# Supplementary note: sequential variants of a nanobody against Protein FAM136A

The target is Protein FAM136A from Brachionus.

Target sequence: MENFANKVQEEIDSIDREYLRKIQGNMFRCNANCCDNPNISQTDLERCLETCSHPAVKAQQFMNQQMQEIQDRVQRCLMSCADEIKDKAMFNKAEDLVNSAEMKKCSAKCEDEMLKILPNYTKKMREWLSKGNNL

Starting nanobody, with residues numbered sequentially along the chain: DVQLVESGGGLVQAGGSLGLSCAASGTNFKKYDMGWYRQAPGKQREMVATSTSGGSTYYADSAKGRFTISRDNAKNTVYLQMNSLKPEDTAVYYCNYDRKIHKYIEIEYWGQGTQVTVSS

Predicted complex (target, then binder):
Amino acid sequence: MENFANKVQEEIDSIDREYLRKIQGNMFRCNANCCDNPNISQTDLERCLETCSHPAVKAQQFMNQQMQEIQDRVQRCLMSCADEIKDKAMFNKAEDLVNSAEMKKCSAKCEDEMLKILPNYTKKMREWLSKGNNL
Amino acid sequence: DVQLVESGGGLVQAGGSLGLSCAASGTNFKKYDMGWYRQAPGKQREMVATSTSGGSTYYADSAKGRFTISRDNAKNTVYLQMNSLKPEDTAVYYCNYDRKIHKYIEIEYWGQGTQVTVSS
Repeated sequence: MENFANKVQEEIDSIDREYLRKIQGNMFRCNANCCDNPNISQTDLERCLETCSHPAVKAQQFMNQQMQEIQDRVQRCLMSCADEIKDKAMFNKAEDLVNSAEMKKCSAKCEDEMLKILPNYTKKMREWLSKGNNL
Repeated sequence: DVQLVESGGGLVQAGGSLGLSCAASGTNFKKYDMGWYRQAPGKQREMVATSTSGGSTYYADSAKGRFTISRDNAKNTVYLQMNSLKPEDTAVYYCNYDRKIHKYIEIEYWGQGTQVTVSS
């Protein structure tokens, strides 16, 4: 799964440069505006700052949800590999199953399938972040 | 159960030793931090030892001097050698593989755990 993880890293780095750090910068400018207002109470200041954080919090929650879905798919694929191999009753030890040629071949298929679907997730990430409807 | 597989747990007398291993299925995980965590009944899961992808090791205060973490990147395996075991080391031990890809985003995998029981 290293090639898949490297590709995910590359895509997240790109999404960070295109969207995520801009959202972070907007939050800090919003915070500065809150602090510069001499006419609000301490309680209203806290609410102002909290409102500033909403786009960054929502973006982080969305990105974490997408990453969790990706990781869940990887895990399900690897578990399916193991189940199919166990059905043949070839191994007494889990270590022998994990290191088997059959498991290595099936894991490589999982990586290839995950590489094929990754663009669906990164497209969704970019579309969500670009719309601004949750920012 | 097959993605990360812990082994080596069991029952041991106080003062004894156990070696844990955790093998990951799939390709090479050399860019991952690998670690051991434990959870005793009714307690929160806590870090025991970590081996970073960069070659550094870290230990909880309760483990220093008694436990040794090591890793074999060619085998996708992390080890925990536990010496001078105490009853308070009794817990389910979990392996963890973790790769941070953004300030708040990571790729992370957990094992299902192995029971370690230290009797007096």

All structures and binding effects described here come from computational modelling; none has been measured in the laboratory.

## 1. Lys100→Tyr and Ile101→Tyr

This variant changes two neighbouring residues in the binder's CDR3, and it is predicted to weaken binding. In the parent sequence, Ile101 packs against target residues Gln9, Ile12 and Met67, and its backbone hydrogen-bonds to Gln9. Lys100 makes only slight contact with Gln9. The model finds no reliable placement for the variant, so its new contacts are unknown. A likely reason is size: two bulky aromatic rings may not fit where one compact aliphatic side chain did. The parent sequence is unchanged.

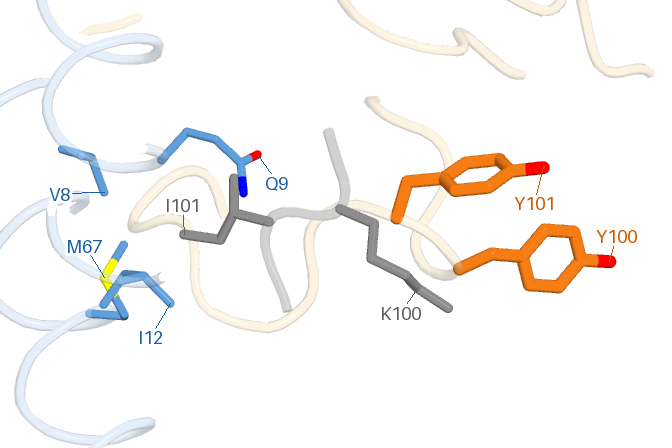
Close-up of Lys100→Tyr and Ile101→Tyr laid onto the earlier pose, with the old side chains gray, the new ones orange, and target residues Val8, Gln9, Ile12 and Met67 blue. Only one of the repeated predictions is pictured each time, with dashes for its possible hydrogen bonds; the discussion ignores those that don't recur across predictions.

## 2. Arg99→Asp and Lys100→Asn

Here the changes fall at the binder's CDR3 residues 99 and 100, and the predicted effect is negative. Arg99 packs on the target's Ala5 and hydrogen-bonds to Asn6, while Lys100 adds little beyond a light touch on Gln9. With both replaced, the model no longer places the binder with confidence. Aspartate is shorter than arginine and carries the opposite charge, so it probably cannot take over that role. The variant is not carried forward.

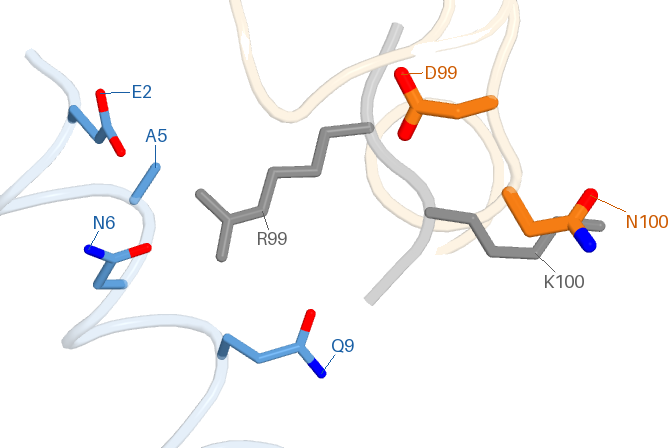
Close-up of Arg99→Asp and Lys100→Asn laid onto the earlier pose, with target residues Glu2, Ala5, Asn6 and Gln9.

## 3. Thr27→His and Glu106→Tyr

One change is in the binder's CDR1 and the other in CDR3; together they leave predicted affinity about the same. The side chain of Thr27 hydrogen-bonds to the target's backbone at Met1 and Glu2 and packs on Met1. His27 keeps the packing but loses the hydrogen bonds. At position 106 the contact is a hydrogen bond from the binder's own backbone to Gln71, and it survives the change. That may be why so different a side chain is tolerated there. With no gain, the parent sequence stays.

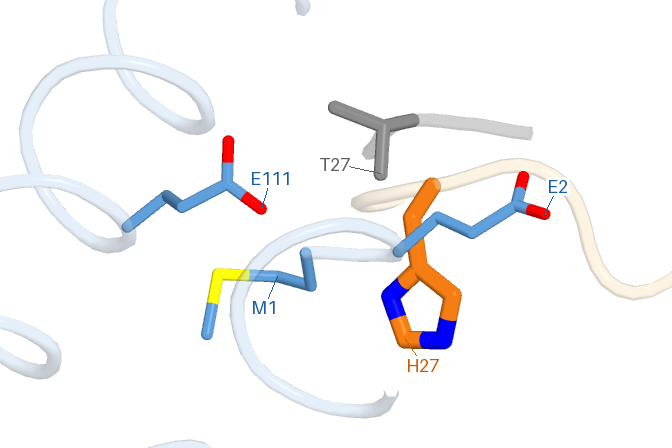
Close-up of Thr27→His, with target residues Met1, Glu2 and Glu111.

## 4. Arg99→Tyr and Glu108→Asp

This variant returns to Arg99 and adds a change near the end of the binder's CDR3. The modelled interaction gets weaker. In the parent sequence, Arg99 reaches the target's Ala5 and Asn6, and the backbone of residue 108 hydrogen-bonds to Gln71. Neither contact can be traced afterwards, because the pose is uncertain. Glu108→Asp is a mild change that keeps the charge, so the loss of arginine's long, charged side chain is the likelier cause, though the pair is not separated. The parent sequence remains in place.

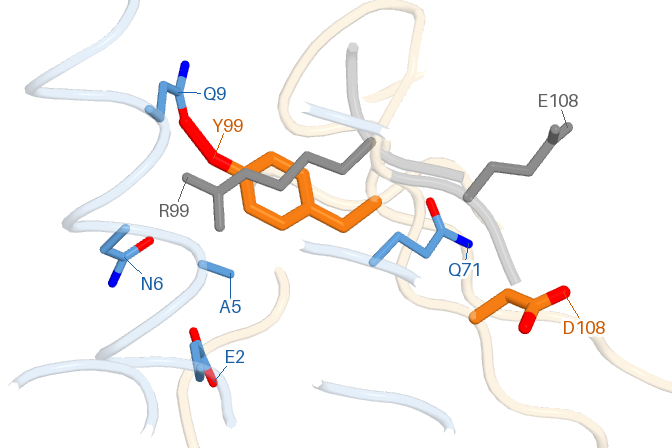
Close-up of Arg99→Tyr and Glu108→Asp, with target residues Glu2, Ala5, Asn6, Gln9 and Gln71.

## 5. Ile101→Asp and Ile107→Phe

Both changes replace isoleucines in the binder's CDR3, and a predicted loss follows. Ile101 packs on the target's Gln9, Ile12 and Met67; Ile107 packs on Ala5 and Gln71. The variant has no dependable modelled pose. Aspartate puts a negative charge where a greasy side chain had lain beside Ile12 and Met67, which is probably unfavourable. What the larger Phe107 contributes cannot be told. Neither change is kept.

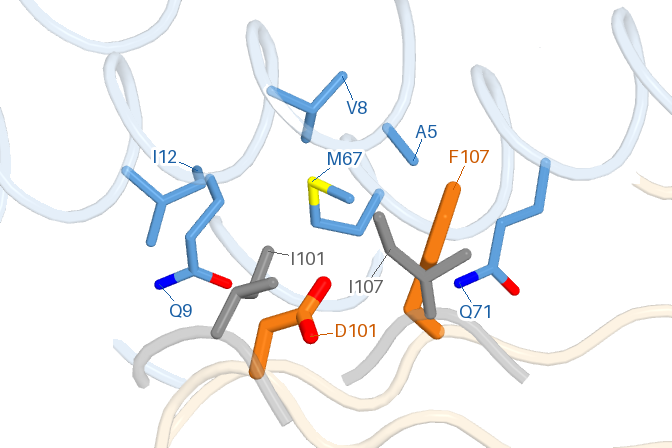
Close-up of Ile101→Asp and Ile107→Phe, with target residues Ala5, Val8, Gln9, Ile12, Met67 and Gln71.

## 6. Tyr32→Trp and Arg99→Leu

With one change in the binder's CDR1 and one in CDR3, this variant is predicted to bind less well than the parent sequence. Tyr32 only grazes the target's Ala5, whereas Arg99 packs on Ala5 and hydrogen-bonds to Asn6. The model again gives no trustworthy placement. Leucine can pack but cannot hydrogen-bond through its side chain, which may account for part of the loss. The parent sequence carries on as before.

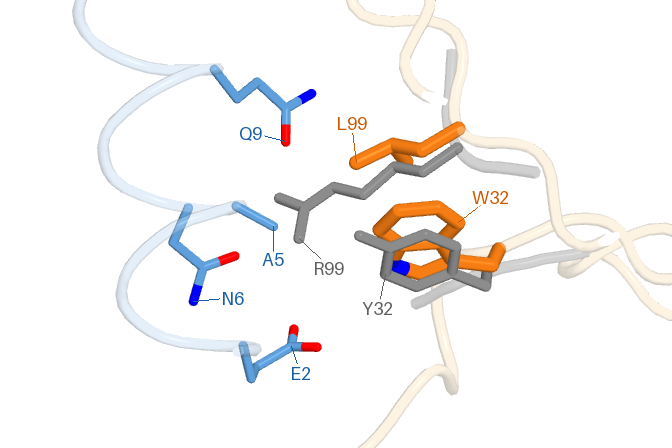
Close-up of Tyr32→Trp and Arg99→Leu, with target residues Glu2, Ala5, Asn6 and Gln9.

## 7. Lys103→Arg and Ile105→Phe

These two changes sit in the middle of the binder's CDR3, and the variant is predicted to strengthen binding. Lys103 has no steady contact with the target. Arg103 forms a salt bridge with Asp16 and a hydrogen bond to Gln24, despite lying close to the like-charged Arg21. Residue 105 moves from packing on Met63 and Met67 to packing on Ile12, Leu20 and Met63. Nearby, Tyr104 gains a hydrogen bond to Gln24, while Ile101 loses Met67 and His102 loses Leu20. The new charge pairing and the larger aromatic surface plausibly outweigh those losses, but their shares are unknown. Both changes enter the parent sequence.

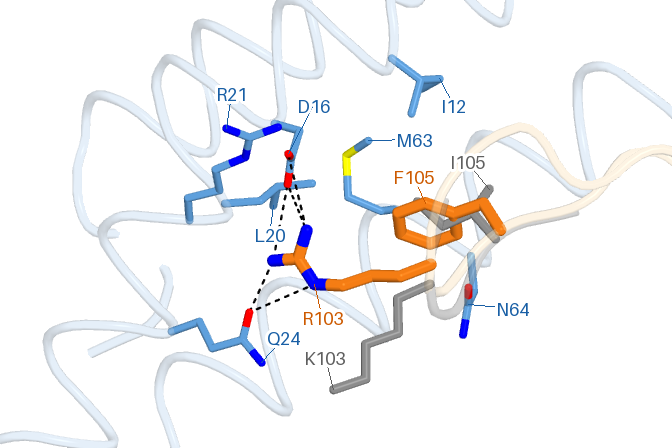
Close-up of Lys103→Arg and Ile105→Phe, with target residues Ile12, Asp16, Leu20, Arg21, Gln24, Met63 and Asn64.

## 8. Arg99→Lys and His102→Phe

Both changes are in the binder's CDR3, and the predicted loss is large. In the current parent sequence, Arg99 packs on the target's Ala5 and hydrogen-bonds to Asn6 and Gln9. His102 packs on Ile12 and Asp16 and also hydrogen-bonds to Asp16. The variant's pose is not confidently modelled. Phenylalanine cannot replace the hydrogen bond to Asp16, a probable part of the problem. Lysine preserves the positive charge at 99, yet the pair still fares badly. The parent sequence is retained.

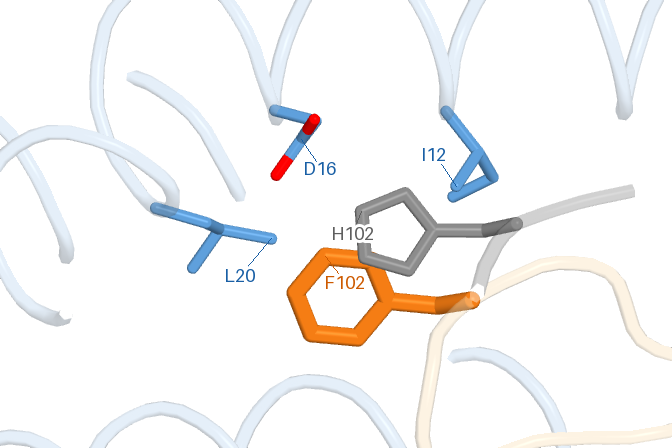
Close-up of His102→Phe, with target residues Ile12, Asp16 and Leu20.

## 9. Tyr104→Trp and Ile107→Leu

For this pair of CDR3 changes in the binder, predicted affinity is higher. Tyr104 packs on the target's Gln24 and Gln60 and hydrogen-bonds to Gln24. Trp104 gives up that hydrogen bond but packs on Leu20 as well as both glutamines. Residue 107 keeps Ala5 and exchanges Val8 for Gln71. Phe105 also gains Met67, while framework Ser25 loses Val98. The broader aromatic surface of tryptophan may explain the gain, although Leu107 could contribute. The parent sequence now includes both changes.

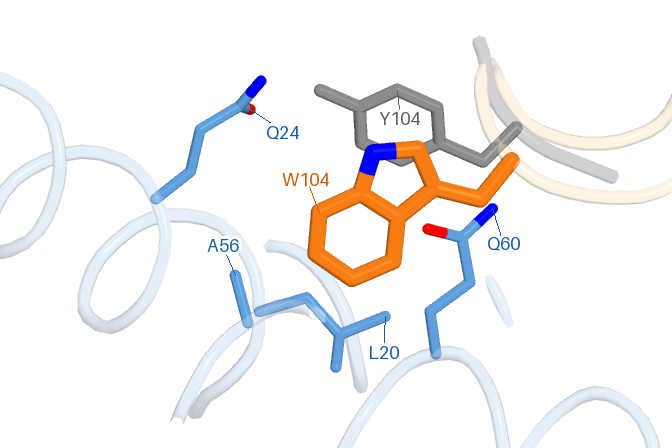
Close-up of Tyr104→Trp, with target residues Leu20, Gln24, Ala56 and Gln60.

## 10. Asn28→His and Ile101→Thr

This variant combines a change in the binder's CDR1 with one in CDR3, and the modelled interaction becomes weaker. Asn28 has only faint contact with the target's Met1 and Glu2, and His28 has none that lasts. Ile101 packs on Gln9 and Met67; Thr101 swaps this for a backbone hydrogen bond to Gln9. His102 gains Leu20, but Arg99 loses its hydrogen bond to Gln9 and Leu107 its packing on Ala5. Threonine's smaller, more polar side chain probably fills the greasy site less well. The changes are dropped.

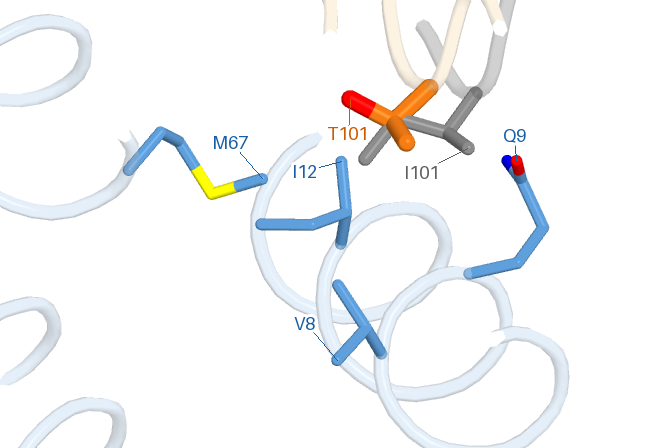
Close-up of Ile101→Thr, with target residues Val8, Gln9, Ile12 and Met67.

## 11. Glu108→Gln and Tyr109→Arg

Two changes at the end of the binder's CDR3 give a predicted gain. The contacts at both positions are nearly unaltered: residue 108 keeps its backbone hydrogen bond to the target's Gln71, and residue 109 still packs on Val74. In the framework, Val5 picks up Leu97, and Ala23 picks up Ala94 and Glu95, while Phe105 loses Met67. These modest shifts do not clearly explain the improvement. Both changes are carried forward in the parent sequence.

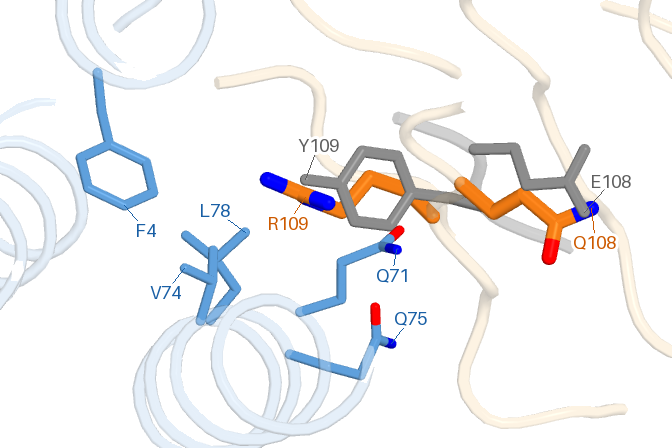
Close-up of Glu108→Gln and Tyr109→Arg, with target residues Phe4, Gln71, Val74, Gln75 and Leu78.

## 12. Gly26→Ala and Phe29→Ser

Both changes lie in the binder's CDR1, and the predicted effect is positive. Neither Gly26 nor Phe29 has a steady contact with the target. Afterwards, Ala26 just reaches Glu2, Ser29 still makes no steady contact, and Leu107 loses its packing on Met67. The contacts therefore leave the gain unexplained. The parent sequence takes up both changes.

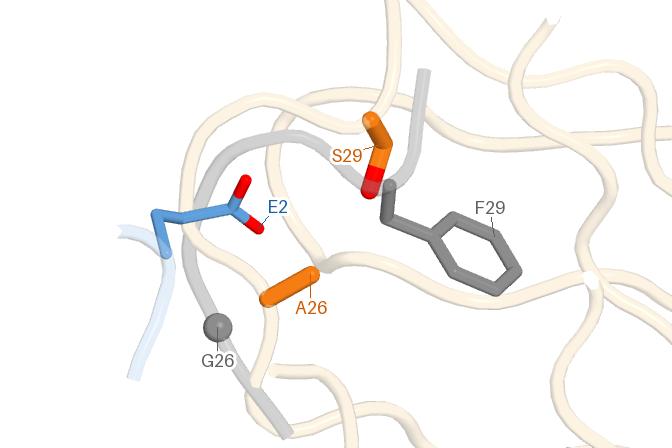
Close-up of Gly26→Ala and Phe29→Ser, with target residue Glu2.

## 13. Arg103→Gly and Phe105→Ile

This variant alters two CDR3 positions of the binder that had been changed earlier, restoring isoleucine at 105 but placing glycine at 103. Binding is predicted to weaken greatly. Arg103 holds a salt bridge with the target's Asp16 and a hydrogen bond to Gln24. Phe105 packs on Ile12, Leu20, Met63, Asn64 and Met67. The model cannot place the variant reliably. Glycine has no side chain with which to pair with Asp16, a probable contributor, and Ile105 offers less surface than phenylalanine. The parent sequence does not change.

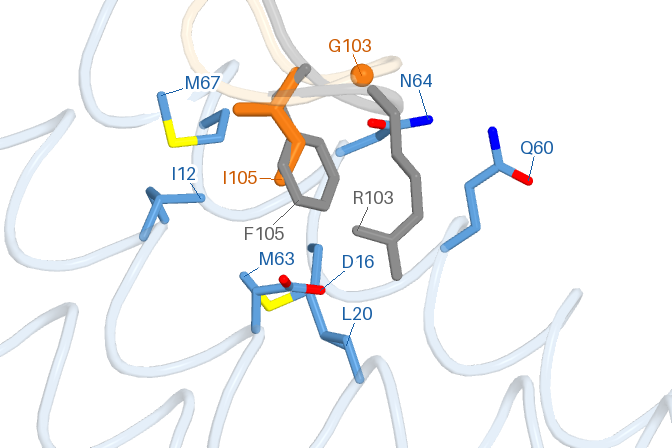
Close-up of Arg103→Gly and Phe105→Ile, with target residues Ile12, Asp16, Leu20, Gln60, Met63, Asn64 and Met67.

## 14. Arg99→His and Arg109→His

Two CDR3 arginines of the binder become histidines, and predicted affinity is far lower. Arg99 forms a salt bridge with the target's Glu2 and hydrogen bonds to Asn6 and Gln9; His99 merely brushes Gln9. Arg109 packs on Val74, while His109 makes slight contact with Gln71. Ile101 and His102 gain some contacts, but Phe105 loses Leu20, Glu106 its backbone hydrogen bond to Gln71, and Leu107 its packing on Ala5. Histidine is shorter and less reliably charged than arginine, which fits the lost polar contacts. The variant is set aside.

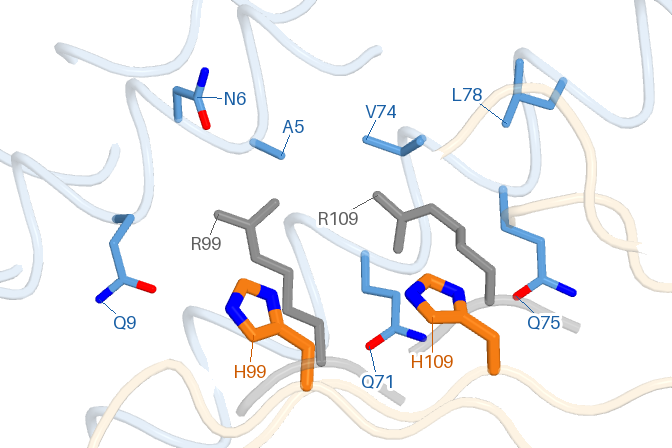
Close-up of Arg99→His and Arg109→His, with target residues Ala5, Asn6, Gln9, Gln71, Val74, Gln75 and Leu78.

## 15. Tyr32→Asp and Arg103→Gly

One change is in the binder's CDR1 and the other in CDR3; the predicted effect is strongly negative. Tyr32 now hydrogen-bonds to the target's Glu2, and Arg103 pairs with Asp16 and hydrogen-bonds to Gln24. No confident arrangement emerges for the variant. Asp32 would bring a negative charge towards Glu2 just as the positive charge facing Asp16 disappears, so poorer charge matching is a reasonable inference. The parent sequence is kept.

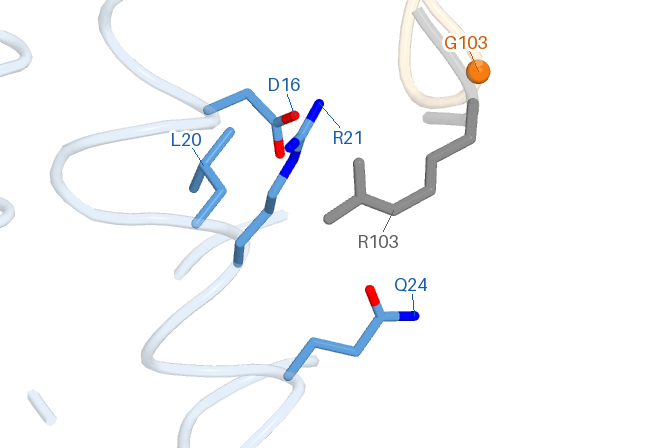
Close-up of Arg103→Gly, with target residues Asp16, Leu20, Arg21 and Gln24.

## 16. Arg99→Gln and Gln108→Leu

The last variant changes two CDR3 positions in the binder, and the modelled interaction gets much weaker. Arg99 loses its salt bridge with the target's Glu2 and its hydrogen bonds to Asn6 and Gln9, and Gln99 finds no steady replacement. The backbone hydrogen bond from residue 108 to Gln71 also goes. The whole pose shifts: Ile101 and His102 gain contacts, but Glu106 loses Gln71, and Leu107 loses Ala5 and Val8. Glutamine is polar but uncharged, so it cannot restore the salt bridge. The parent sequence stands.

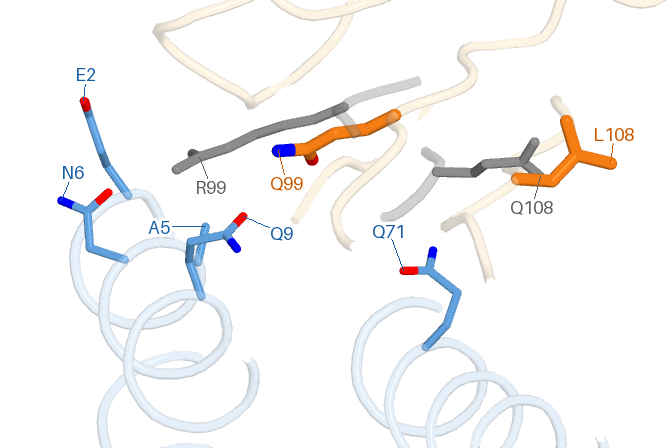
Close-up of Arg99→Gln and Gln108→Leu, with target residues Glu2, Ala5, Asn6, Gln9 and Gln71.

## Final design

The best design is the parent sequence left by variant 12, with eight changes from the start: Gly26→Ala, Phe29→Ser, Lys103→Arg, Tyr104→Trp, Ile105→Phe, Ile107→Leu, Glu108→Gln and Tyr109→Arg. Its predicted binding is far stronger than that of the starting nanobody, and its modelled pose is confident.

Final sequence: DVQLVESGGGLVQAGGSLGLSCAASATNSKKYDMGWYRQAPGKQREMVATSTSGGSTYYADSAKGRFTISRDNAKNTVYLQMNSLKPEDTAVYYCNYDRKIHRWFELQRWGQGTQVTVSS

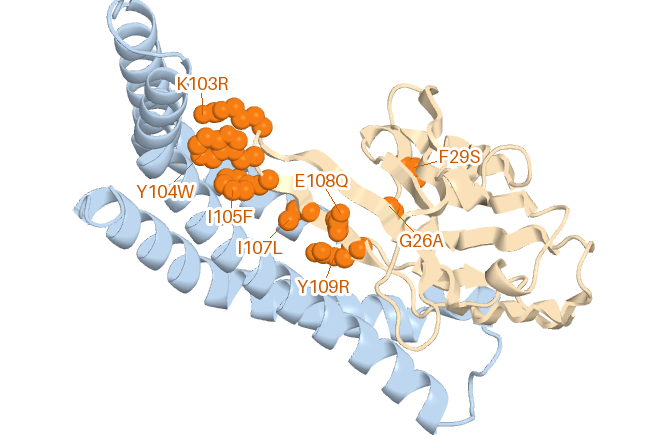
The whole final complex, with the target pale blue, the binder pale orange, and the side chains that differ from the start shown as orange spheres.

## What this target wants from a binder

The predictions favor a CDR3 that combines positive charge with greasy and aromatic surface against the target's helices. Arginine is the best choice seen at position 99, where it meets Glu2, Asn6 and Gln9. Aspartate, tyrosine, leucine, lysine, histidine and glutamine all accompany losses there, though always alongside a second change. Arginine also suits position 103, facing Asp16 and Gln24; glycine there appears in two variants with large losses, again never alone.

Between and around these charges, the predictions favor Phe105 and Trp104 packing around Leu20, with isoleucine at 101 and leucine at 107. Tyrosine, aspartate and threonine at 101 all come with weaker predicted binding. His102 is worth keeping for its contacts with Ile12 and Asp16, although its one replacement was paired with a change at 99.

Positions 106 and 108 meet Gln71 through the binder's backbone, so their side chains may matter less than the shape of the loop. Even so, leucine at 108 accompanies a large loss. Arginine at 109 and the CDR1 changes at 26 and 29 belong to favorable pairs whose benefit the contacts do not explain. The main things to avoid are removing the arginines at 99 and 103, placing acidic residues near Glu2 or Asp16, and putting polar or oversized side chains at 101.